Changing an antibody Fv against sporulation protein SsgA

Target, SsgA: MHALTTPITMRLITGERHTRDLDVAWSYRPDDPCVISLDFRGSGSDAVWELSRDLLAAGVRTPAGEGDVHVSPFDGTRTLIALGGVEGVALLAVRTEELDRFLAATDELVPAGSEHSRIDWDHDLARLLAG

Starting Fv: VH: EVQLQQSGAELVKPGASVKLSCTASGFLILMMQIHWVKQRPEKGLEWIGRIYSVLGSIKYDPKFQDKATITADTSSNTAYLQLSSLTSEDTAVYYCAGQAGNGFNYWGQGTTLTVSS VL: DIQMTQSPASLSASVGETVTITCRASGNIDNELAWYQQKQGKSPQLLVYNANTLADGVPSRFSGSGSGTQYSLKINSLQPEDFGSYYCQHYNDDSVTFGGGTKLEIK

The predicted pose of the binder on its target:
């Protein structure tokens, strides 16, 4: 298997004490090692979001943001992820234990800090051998 | 990096109201709890209340329920503390503090309020 | 409502000494406790959260301990920059309560 995919339930927060659970497919590919994909299409949406692995890892412990994505600790057991832009923000909570377990699994495939070497080397080698 | 910048010192008369501000940079106040803390020199730190905009949730210490009103404007990334019917007991430094997860991780510089006739 | 009793109210110690500040809760708080340092004229700074977890950038000479209703902050090998006031804090989703504070003076 070259990719990691697992369903993780995320809680969409729509107001005070108003939430809706979504089954989201989280996936990671070693040949695109900086990115984690969240696929909402199984929940009746056409949305697929690509998030920085490093952003997610940082956001578990302290508020972190890049562009339209923000991640922070939510409470003692969940992590809050904001996805959005100018017109609105989707606010999603995920169990931190499940997020950490997923990140640990991605680290076993491609250790954090080694992503650049894997991408550059494989690409350069393929070009060299073709030439 | 998250930073909280508070409005400047205020000198006001008894009976008036005042509105203090706390503007965040480096993160969205929508996603963090913003707390307000009062400090008089001999009284230590007193929690006033907090707003958690993601949940639409505002909580107050009962002692401040009729004194303080906490609001936020997420479009300007600013939280506010309004204090009404000011007395000399309201003379203090007021801090805003941000919580994302555990403990108050980020603190504003404090706003000095002086209530004097 | 949880009440927090912090002791001592003031403490004098010499550089190099080890000091301990205590905080007692009126009921079990399940390690929902933080410690803050406030230097004169400055904002408070988080030292410890969840009773025993050191905040980022805090020197390892600081440590928190305790459980249930009794908690402590220990400062090993006291340094000149450690003087100031220290506060414990209980927190949960609904409320926050600070201890009365401890003024630490360096001899």
């Amino acid at each position: 298997m070259h990719a990691l995919t697992t369903p993780i339930t995320m809680r969409l927060i729509t107001g005070e004490r108003h939430t809706r659970d979504l089954d989201v497919a989280w996936s990671y590919r070693p040949d695109d090692p900086c990115v984690i994909s969240l696929d909402f299409r199984g929940s009746g949406s056409d949305a697929v979001w690509e998030l920085s692995r490093d952003l997610l890892a940082a956001g578990v412990r302290t508020p972190a943001g890049e562009g339209d994505v923000h991640v922070s600790p939510f409470d003692g057991t969940r992590t809050l992820i904001a996805l959005g832009g100018v017109e609105g923000v989707a606010l999603l909570a995920v169990r931190t234990e499940e997020l950490d377990r997923f990140l640990a699994a991605t680290d076993e495939l491609v250790p954090a800090g080694s992503e650049h070497s894997r991408i550059d080397w494989d690409h350069d080698l393929a070009r060299l051998l073709a030439g | 990096e998250v930073q909280l910048q508070q409005s400047g010192a205020e000198l006001v008369k008894p009976g008036a109201s005042v509105k203090l501000s706390c503007t965040a940079s480096g993160f969205l106040i929508l996603m963090m709890q913003i707390h307000w803390v009062k400090q008089r020199p001999e009284k230590g730190l007193e929690w006033i209340g907090r707003i958690y905009s993601v949940l639409g949730s505002i909580k107050y210490d009962p002692k401040f329920q009729d004194k303080a009103t906490i609001t936020a404007d997420t479009s300007s990334n600013t939280a506010y503390l309004q204090l009404s019917s000011l007395t000399s007991e309201d003379t203090a430094v007021y801090y805003c503090a941000g919580q994302a997860g555990n403990g108050f991780n980020y603190w504003g510089q404090g706003t000095t309020l002086t209530v004097s006739s | 409502d949880i009440q927090m009793t912090q002791s001592p109210a003031s403490l004098s110690a010499s550089v190099g000494e080890t000091v301990t500040i205590t905080c007692r809760a009126s009921g079990n708080i399940d390690n929902e406790l933080a410690w803050y340092q406030q230097k004169q004229g400055k904002s408070p700074q988080l030292l410890v959260y969840n009773a025993n977890t050191l905040a980022d950038g805090v020197p390892s000479r600081f440590s928190g301990s305790g459980s249930g209703t009794q908690y402590s902050l220990k400062i090993n090998s006291l340094q000149p920059e450690d003087f100031g006031s220290y506060y414990c804090q209980h927190y949960n989703d609904d409320s926050v309560t600070f201890g009365g504070g401890t003024k630490l003076e360096i001899k």

The site spans target strand residues, including I13, H70, L80, A82 and L91, and loop residues, including E16, T62, P63 and F74. The Fv initially meets it through the heavy-chain CDRs and framework V2. Numbering is sequential along each chain. All structures and outcomes here are computed, and none has been confirmed by experiment. Each step starts from the incumbent, the best design so far, and is compared with it.

Problem: Does heavy-chain F27->L/L30->F/Y52->E compromise binding?

Solution: Yes, severely, in the prediction. In the incumbent, CDR-H1 F27 lies against target P63, A64 and H70 through S72, while L30 touches target L91. CDR-H2 Y52 rests on target F74 and hydrogen-bonds to its backbone. The variant has no reliable pose, and no single change can be blamed.

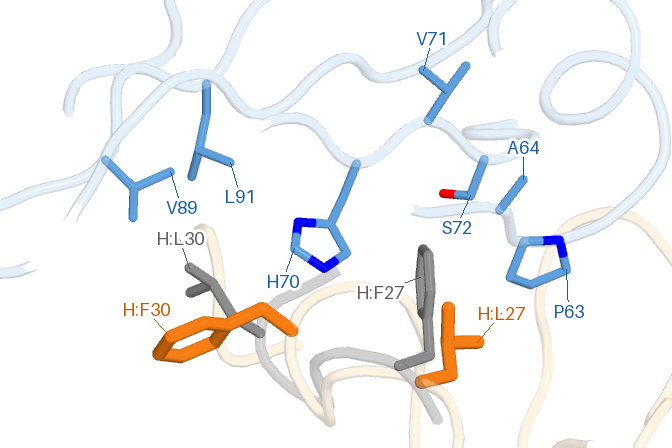
Heavy-chain F27->L/L30->F laid onto the earlier pose near target P63, H70 and L91, with old side chains gray, new ones orange and target residues blue. Throughout, dashed lines are the polar contacts of just the one model drawn; the text counts only contacts that most of the models share.

Problem: Is the heavy-chain L30->W version a better binder than the incumbent?

Solution: Yes, it is predicted to be better, and becomes the incumbent. Tryptophan keeps the contact with target L91, though heavy-chain M31 loses target I81. The broad ring plausibly covers more of this hydrophobic strand surface.

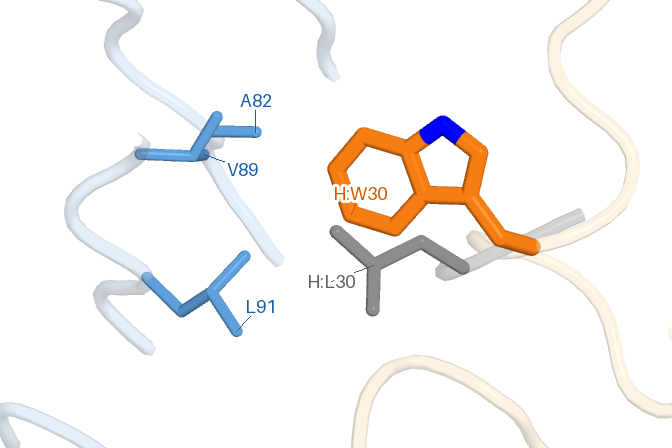
Heavy-chain L30->W beside target A82, V89 and L91.

Problem: Is heavy-chain N102->H affinity-enhancing, affinity-reducing or neutral?

Solution: Neutral by prediction, so the incumbent stays. This CDR-H3 asparagine only grazes target D75 and G76. Histidine leans on G76 and hydrogen-bonds to its backbone, and heavy-chain L55 picks up target I13, yet the added contacts bring no clear benefit.

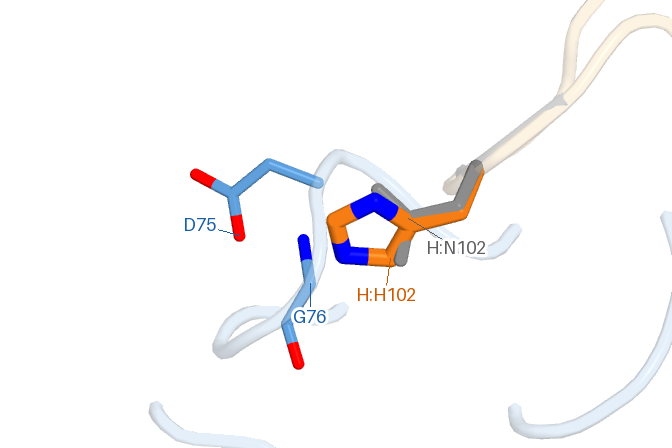
Heavy-chain N102->H beside target D75 and G76.

Problem: Should heavy-chain F27->W/V54->I/Y106->H leave binding intact or change it?

Solution: Predicted binding changes greatly for the worse. Beforehand, heavy-chain F27 and CDR-H3 Y106 both press on target P63, and CDR-H2 V54 touches target L80 and L91. Afterwards no dependable pose emerges. The larger side chains at 27 and 54 may crowd the site, or the smaller ring at 106 may fall short.

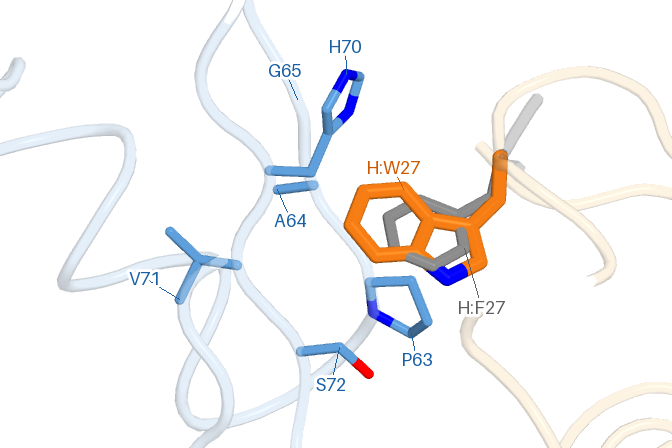
Heavy-chain F27->W beside target P63, A64, H70 and S72.

Problem: Is binding compromised by heavy-chain W30->L with light-chain A55->E/N92->D?

Solution: Yes, modelled binding is weaker. Leucine still reaches target L91, and heavy-chain M31 and Y52 regain their target I81 contact and F74 backbone bond. The light-chain positions, in CDR-L2 and CDR-L3, have no stable target contact before or after. Losing tryptophan is the likeliest cause, given the earlier reverse change, though the new charges may contribute.

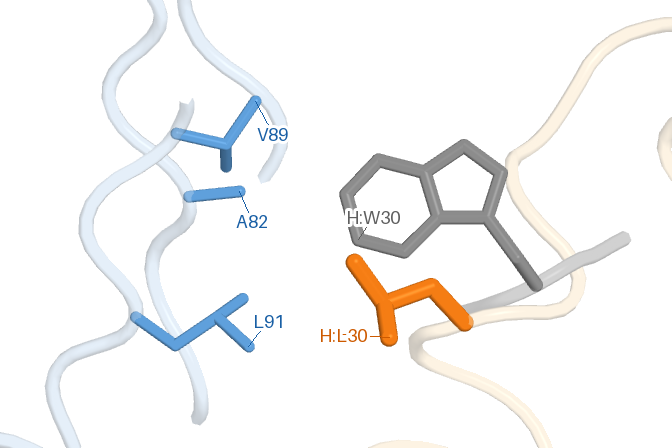
Heavy-chain W30->L beside target A82, V89 and L91.

Problem: Does heavy-chain G101->A make a better binder than the incumbent?

Solution: No, a far poorer one is predicted. This CDR-H3 glycine skims target P73, F74 and D75, and with alanine the Fv finds no convincing placement. There may be no room for a methyl group, or the loop may need backbone angles that glycine adopts most easily.

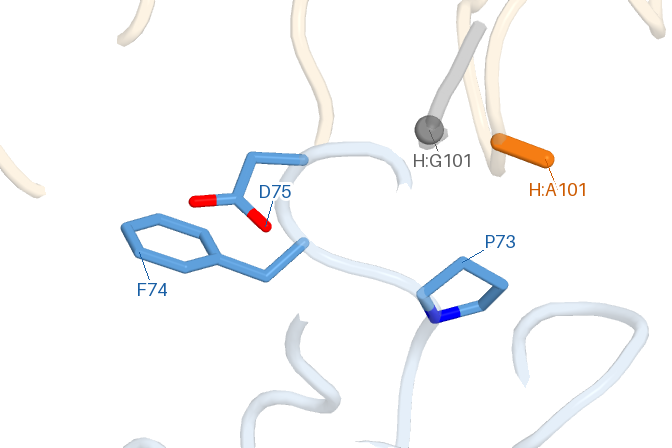
Heavy-chain G101->A beside target P73, F74 and D75.

Problem: How should heavy-chain Y52->L be classed for affinity?

Solution: As strongly affinity-reducing in the model. Tyrosine lies against target F74, whereas leucine leaves the complex without a trustworthy pose. Hydrophobicity alone is evidently insufficient here, and side-chain shape may matter.

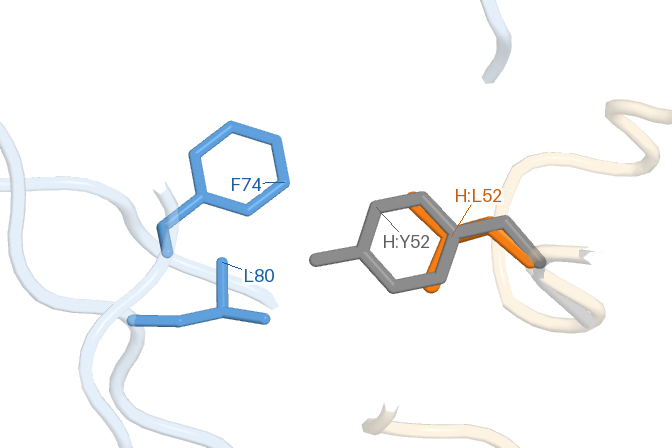
Heavy-chain Y52->L beside target F74 and L80.

Problem: Is binding expected to stay intact with heavy-chain V54->A?

Solution: It is expected to improve, and this becomes the incumbent. Valine touches target L80 and L91, while alanine merely brushes L91. However, heavy-chain W30 gains target A82, and heavy-chain L55 forms a backbone-to-backbone hydrogen bond with target E16. The smaller side chain probably lets its neighbours settle closer.

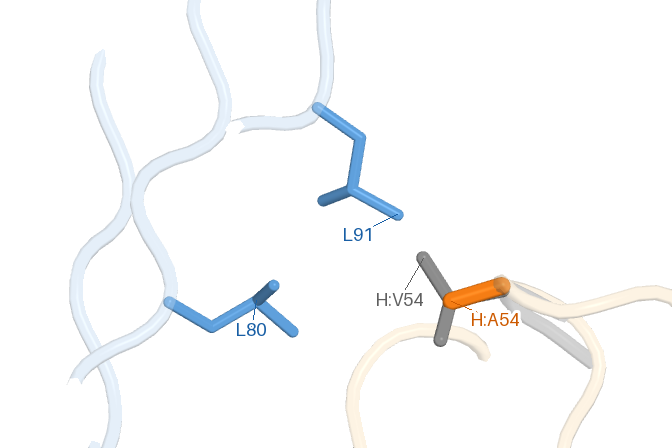
Heavy-chain V54->A beside target L80 and L91.

Problem: Does heavy-chain G101->A compromise binding in this new incumbent?

Solution: Yes, predicted binding again falls sharply. The glycine now makes a backbone hydrogen bond with the backbone of target P73, and alanine yields no reliable pose. So close an approach may leave no space for a side chain.

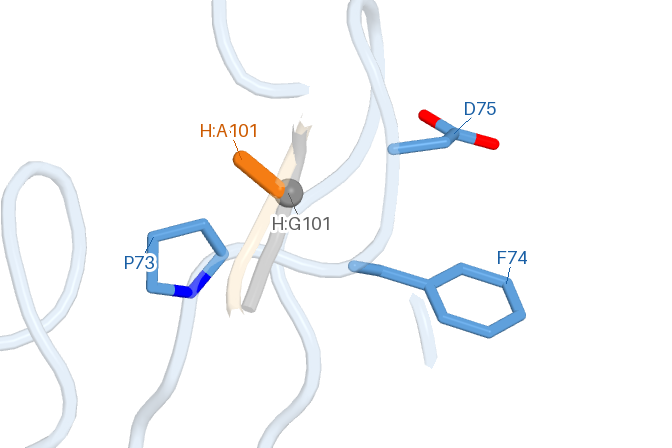
Heavy-chain G101->A laid onto the earlier pose near target P73, F74 and D75.

Problem: Is the heavy-chain Y106->V version the better binder?

Solution: No, it is computed to be much poorer. Tyrosine sits against target P63, and with valine the docking becomes uncertain. Aromatic rings pack well on proline, and short, branched valine probably cannot supply that surface.

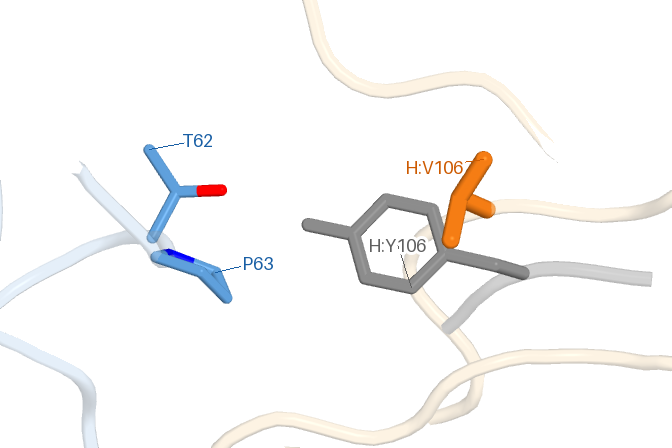
Heavy-chain Y106->V beside target T62 and P63.

Problem: Does heavy-chain M32->L/G56->D/F104->M enhance affinity, reduce it or do neither?

Solution: It enhances predicted affinity, and all three changes are carried forward. CDR-H1 position 32 only brushes target P63 with either residue, while 56 in CDR-H2 and 104 in CDR-H3 never hold a stable target contact. The contacts do not explain the gain, and no change can be credited individually.

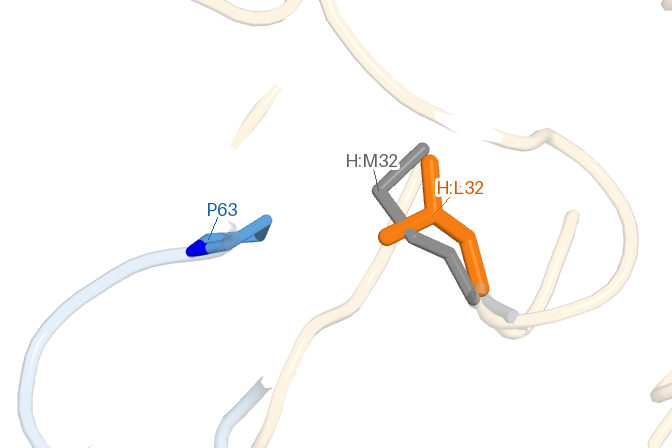
Heavy-chain M32->L beside target P63.

Problem: Should heavy-chain F27->N leave binding as it is?

Solution: No, the prediction is far worse. Phenylalanine spans target P63, A64, H70 and S72, but small, polar asparagine holds none of them. Heavy-chain L28 swaps target H70 for P63, M31 loses target A82, and L55 loses its backbone bond to target E16. The ring appears to anchor the surrounding contacts.

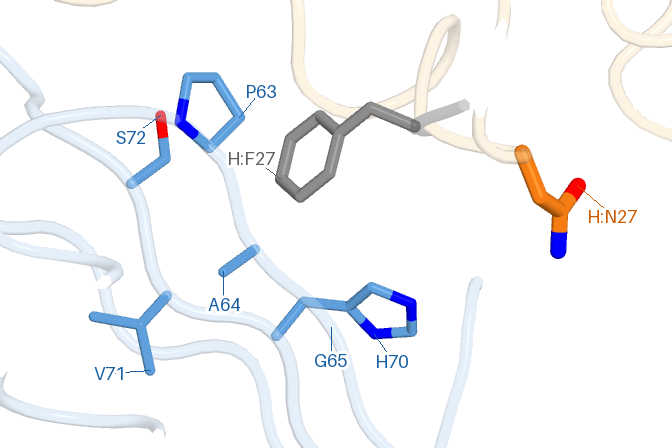
Heavy-chain F27->N beside target P63, A64, H70 and S72.

Problem: Does heavy-chain L55->F compromise binding?

Solution: Yes, binding is predicted to weaken. This CDR-H2 leucine touches target I13, E16 and F74 and bonds to the E16 backbone. Phenylalanine keeps I13 and F74 and reaches target L80, but gives up E16, while heavy-chain M31 loses L80. The bulkier ring may push the loop off its backbone pairing.

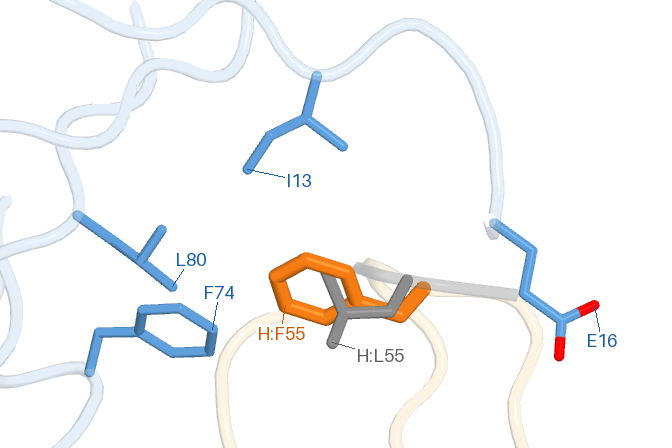
Heavy-chain L55->F beside target I13, E16, F74 and L80.

Problem: Is heavy-chain L28->F/Y52->I/L55->I a better binder than the incumbent?

Solution: No, they are predicted to be on par, and the incumbent stays. CDR-H1 F28 still meets target H70, I52 meets target F74, and I55 keeps target I13 and the E16 backbone bond. Heavy-chain Q33 and G101 gain backbone partners in target F74 and P73, perhaps offsetting the loss of heavy-chain W30's contact with target A82 and K59's salt bridge to target E16. Position 52 can therefore do without a ring, at least in this combination.

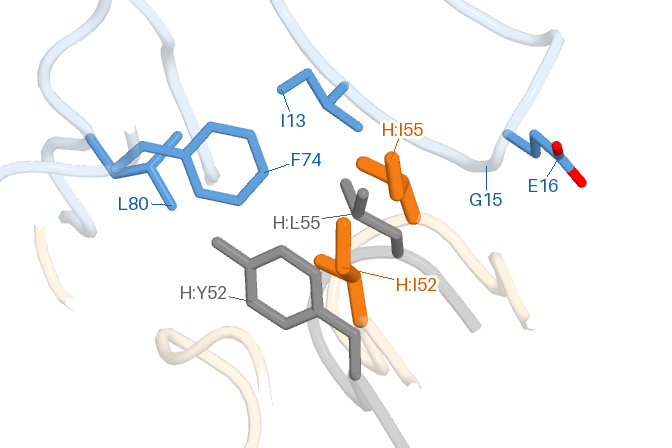
Heavy-chain Y52->I/L55->I beside target I13, E16 and F74.

Problem: Is heavy-chain Y106->N enhancing, reducing or neutral for affinity?

Solution: Strongly reducing, as modelled. Tyrosine here hydrogen-bonds to target T62 and covers P63, and asparagine does neither. The pose moves, and heavy-chain W30 and L55 lose their packing on target L91 and E16. As with valine, a short side chain seems unable to replace the ring.

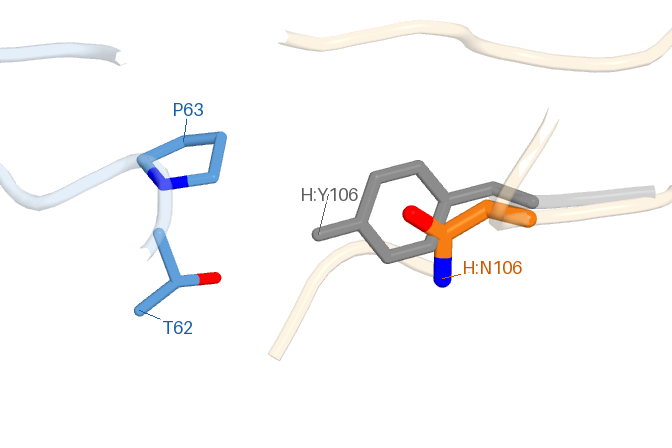
Heavy-chain Y106->N beside target T62 and P63.

Problem: Should heavy-chain L28->I leave binding intact or change it?

Solution: Predicted binding stays about the same, so the incumbent is kept. Both isomers rest on target H70, suggesting a loose shape requirement. Elsewhere, heavy-chain G101 gains its backbone bond to target P73, W30 loses target A82, and K59 nears the like-charged target R17.

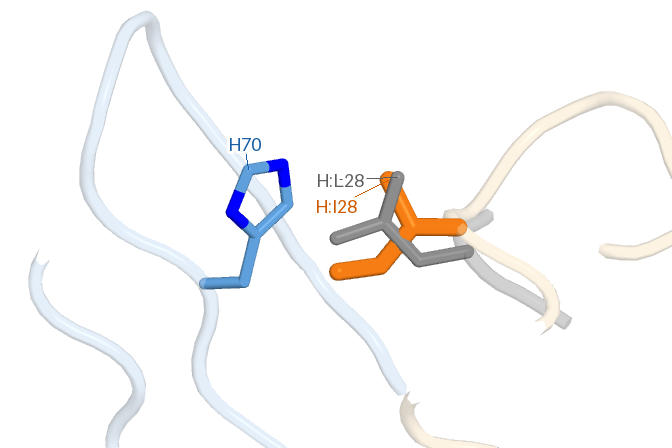
Heavy-chain L28->I beside target H70.

Problem: Does heavy-chain L32->Y compromise binding?

Solution: Yes, heavily, according to the prediction. Leucine only grazes target P63, yet tyrosine leaves no credible pose. The larger ring may crowd the target or distort CDR-H1.

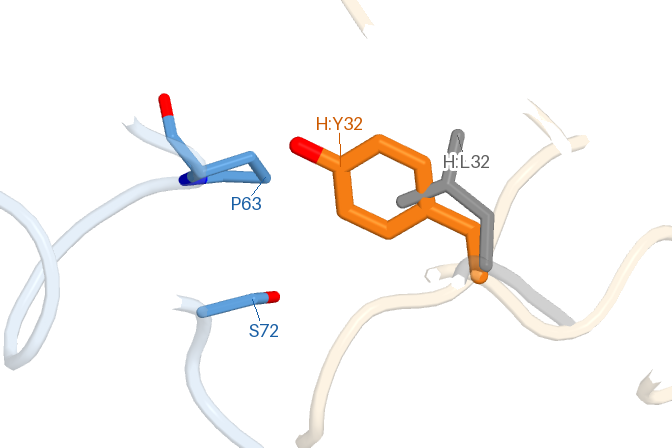
Heavy-chain L32->Y laid onto the earlier pose near target P63 and S72.

The best design overall carries heavy-chain L30->W/M32->L/V54->A/G56->D/F104->M. It is predicted to bind far better than the start, with moderate confidence in its interface.

Final Fv: VH: EVQLQQSGAELVKPGASVKLSCTASGFLIWMLQIHWVKQRPEKGLEWIGRIYSALDSIKYDPKFQDKATITADTSSNTAYLQLSSLTSEDTAVYYCAGQAGNGMNYWGQGTTLTVSS VL: DIQMTQSPASLSASVGETVTITCRASGNIDNELAWYQQKQGKSPQLLVYNANTLADGVPSRFSGSGSGTQYSLKINSLQPEDFGSYYCQHYNDDSVTFGGGTKLEIK

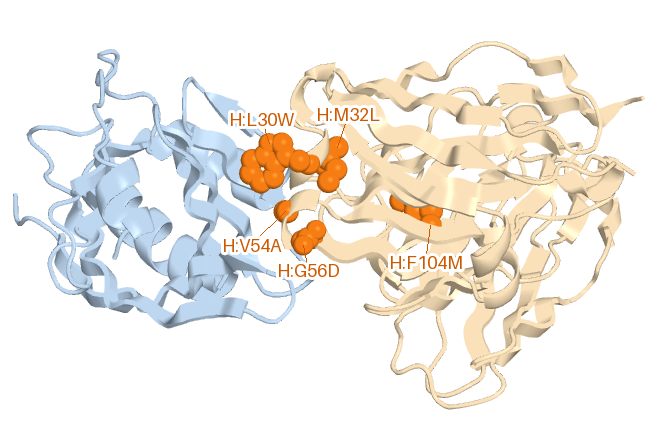
The whole final complex, with the target pale blue, the binder pale orange and side chains that differ from the start as orange spheres.

Against SsgA, the predictions favor aromatic rings around target P63: heavy-chain F27, which also reaches target H70, and heavy-chain Y106, which also hydrogen-bonds to target T62. They favor a broad heavy-chain W30 over target A82, V89 and L91, with M31 alongside and a small alanine at 54. Heavy-chain 28 accepts leucine or isoleucine against target H70. Heavy-chain L55 suits target I13 and the E16 backbone, while heavy-chain S57 and K59 offer E16 a hydrogen bond and a salt bridge. Tyrosine is the best-supported choice at heavy-chain 52 against target F74, with isoleucine tolerated in one combination and leucine alone faring badly.

The predictions also favor keeping glycine at heavy-chain 101, and avoiding short replacements at 27 and 106, phenylalanine at 55 and tyrosine at 32. Even a position that hardly touches the target may have little room to grow.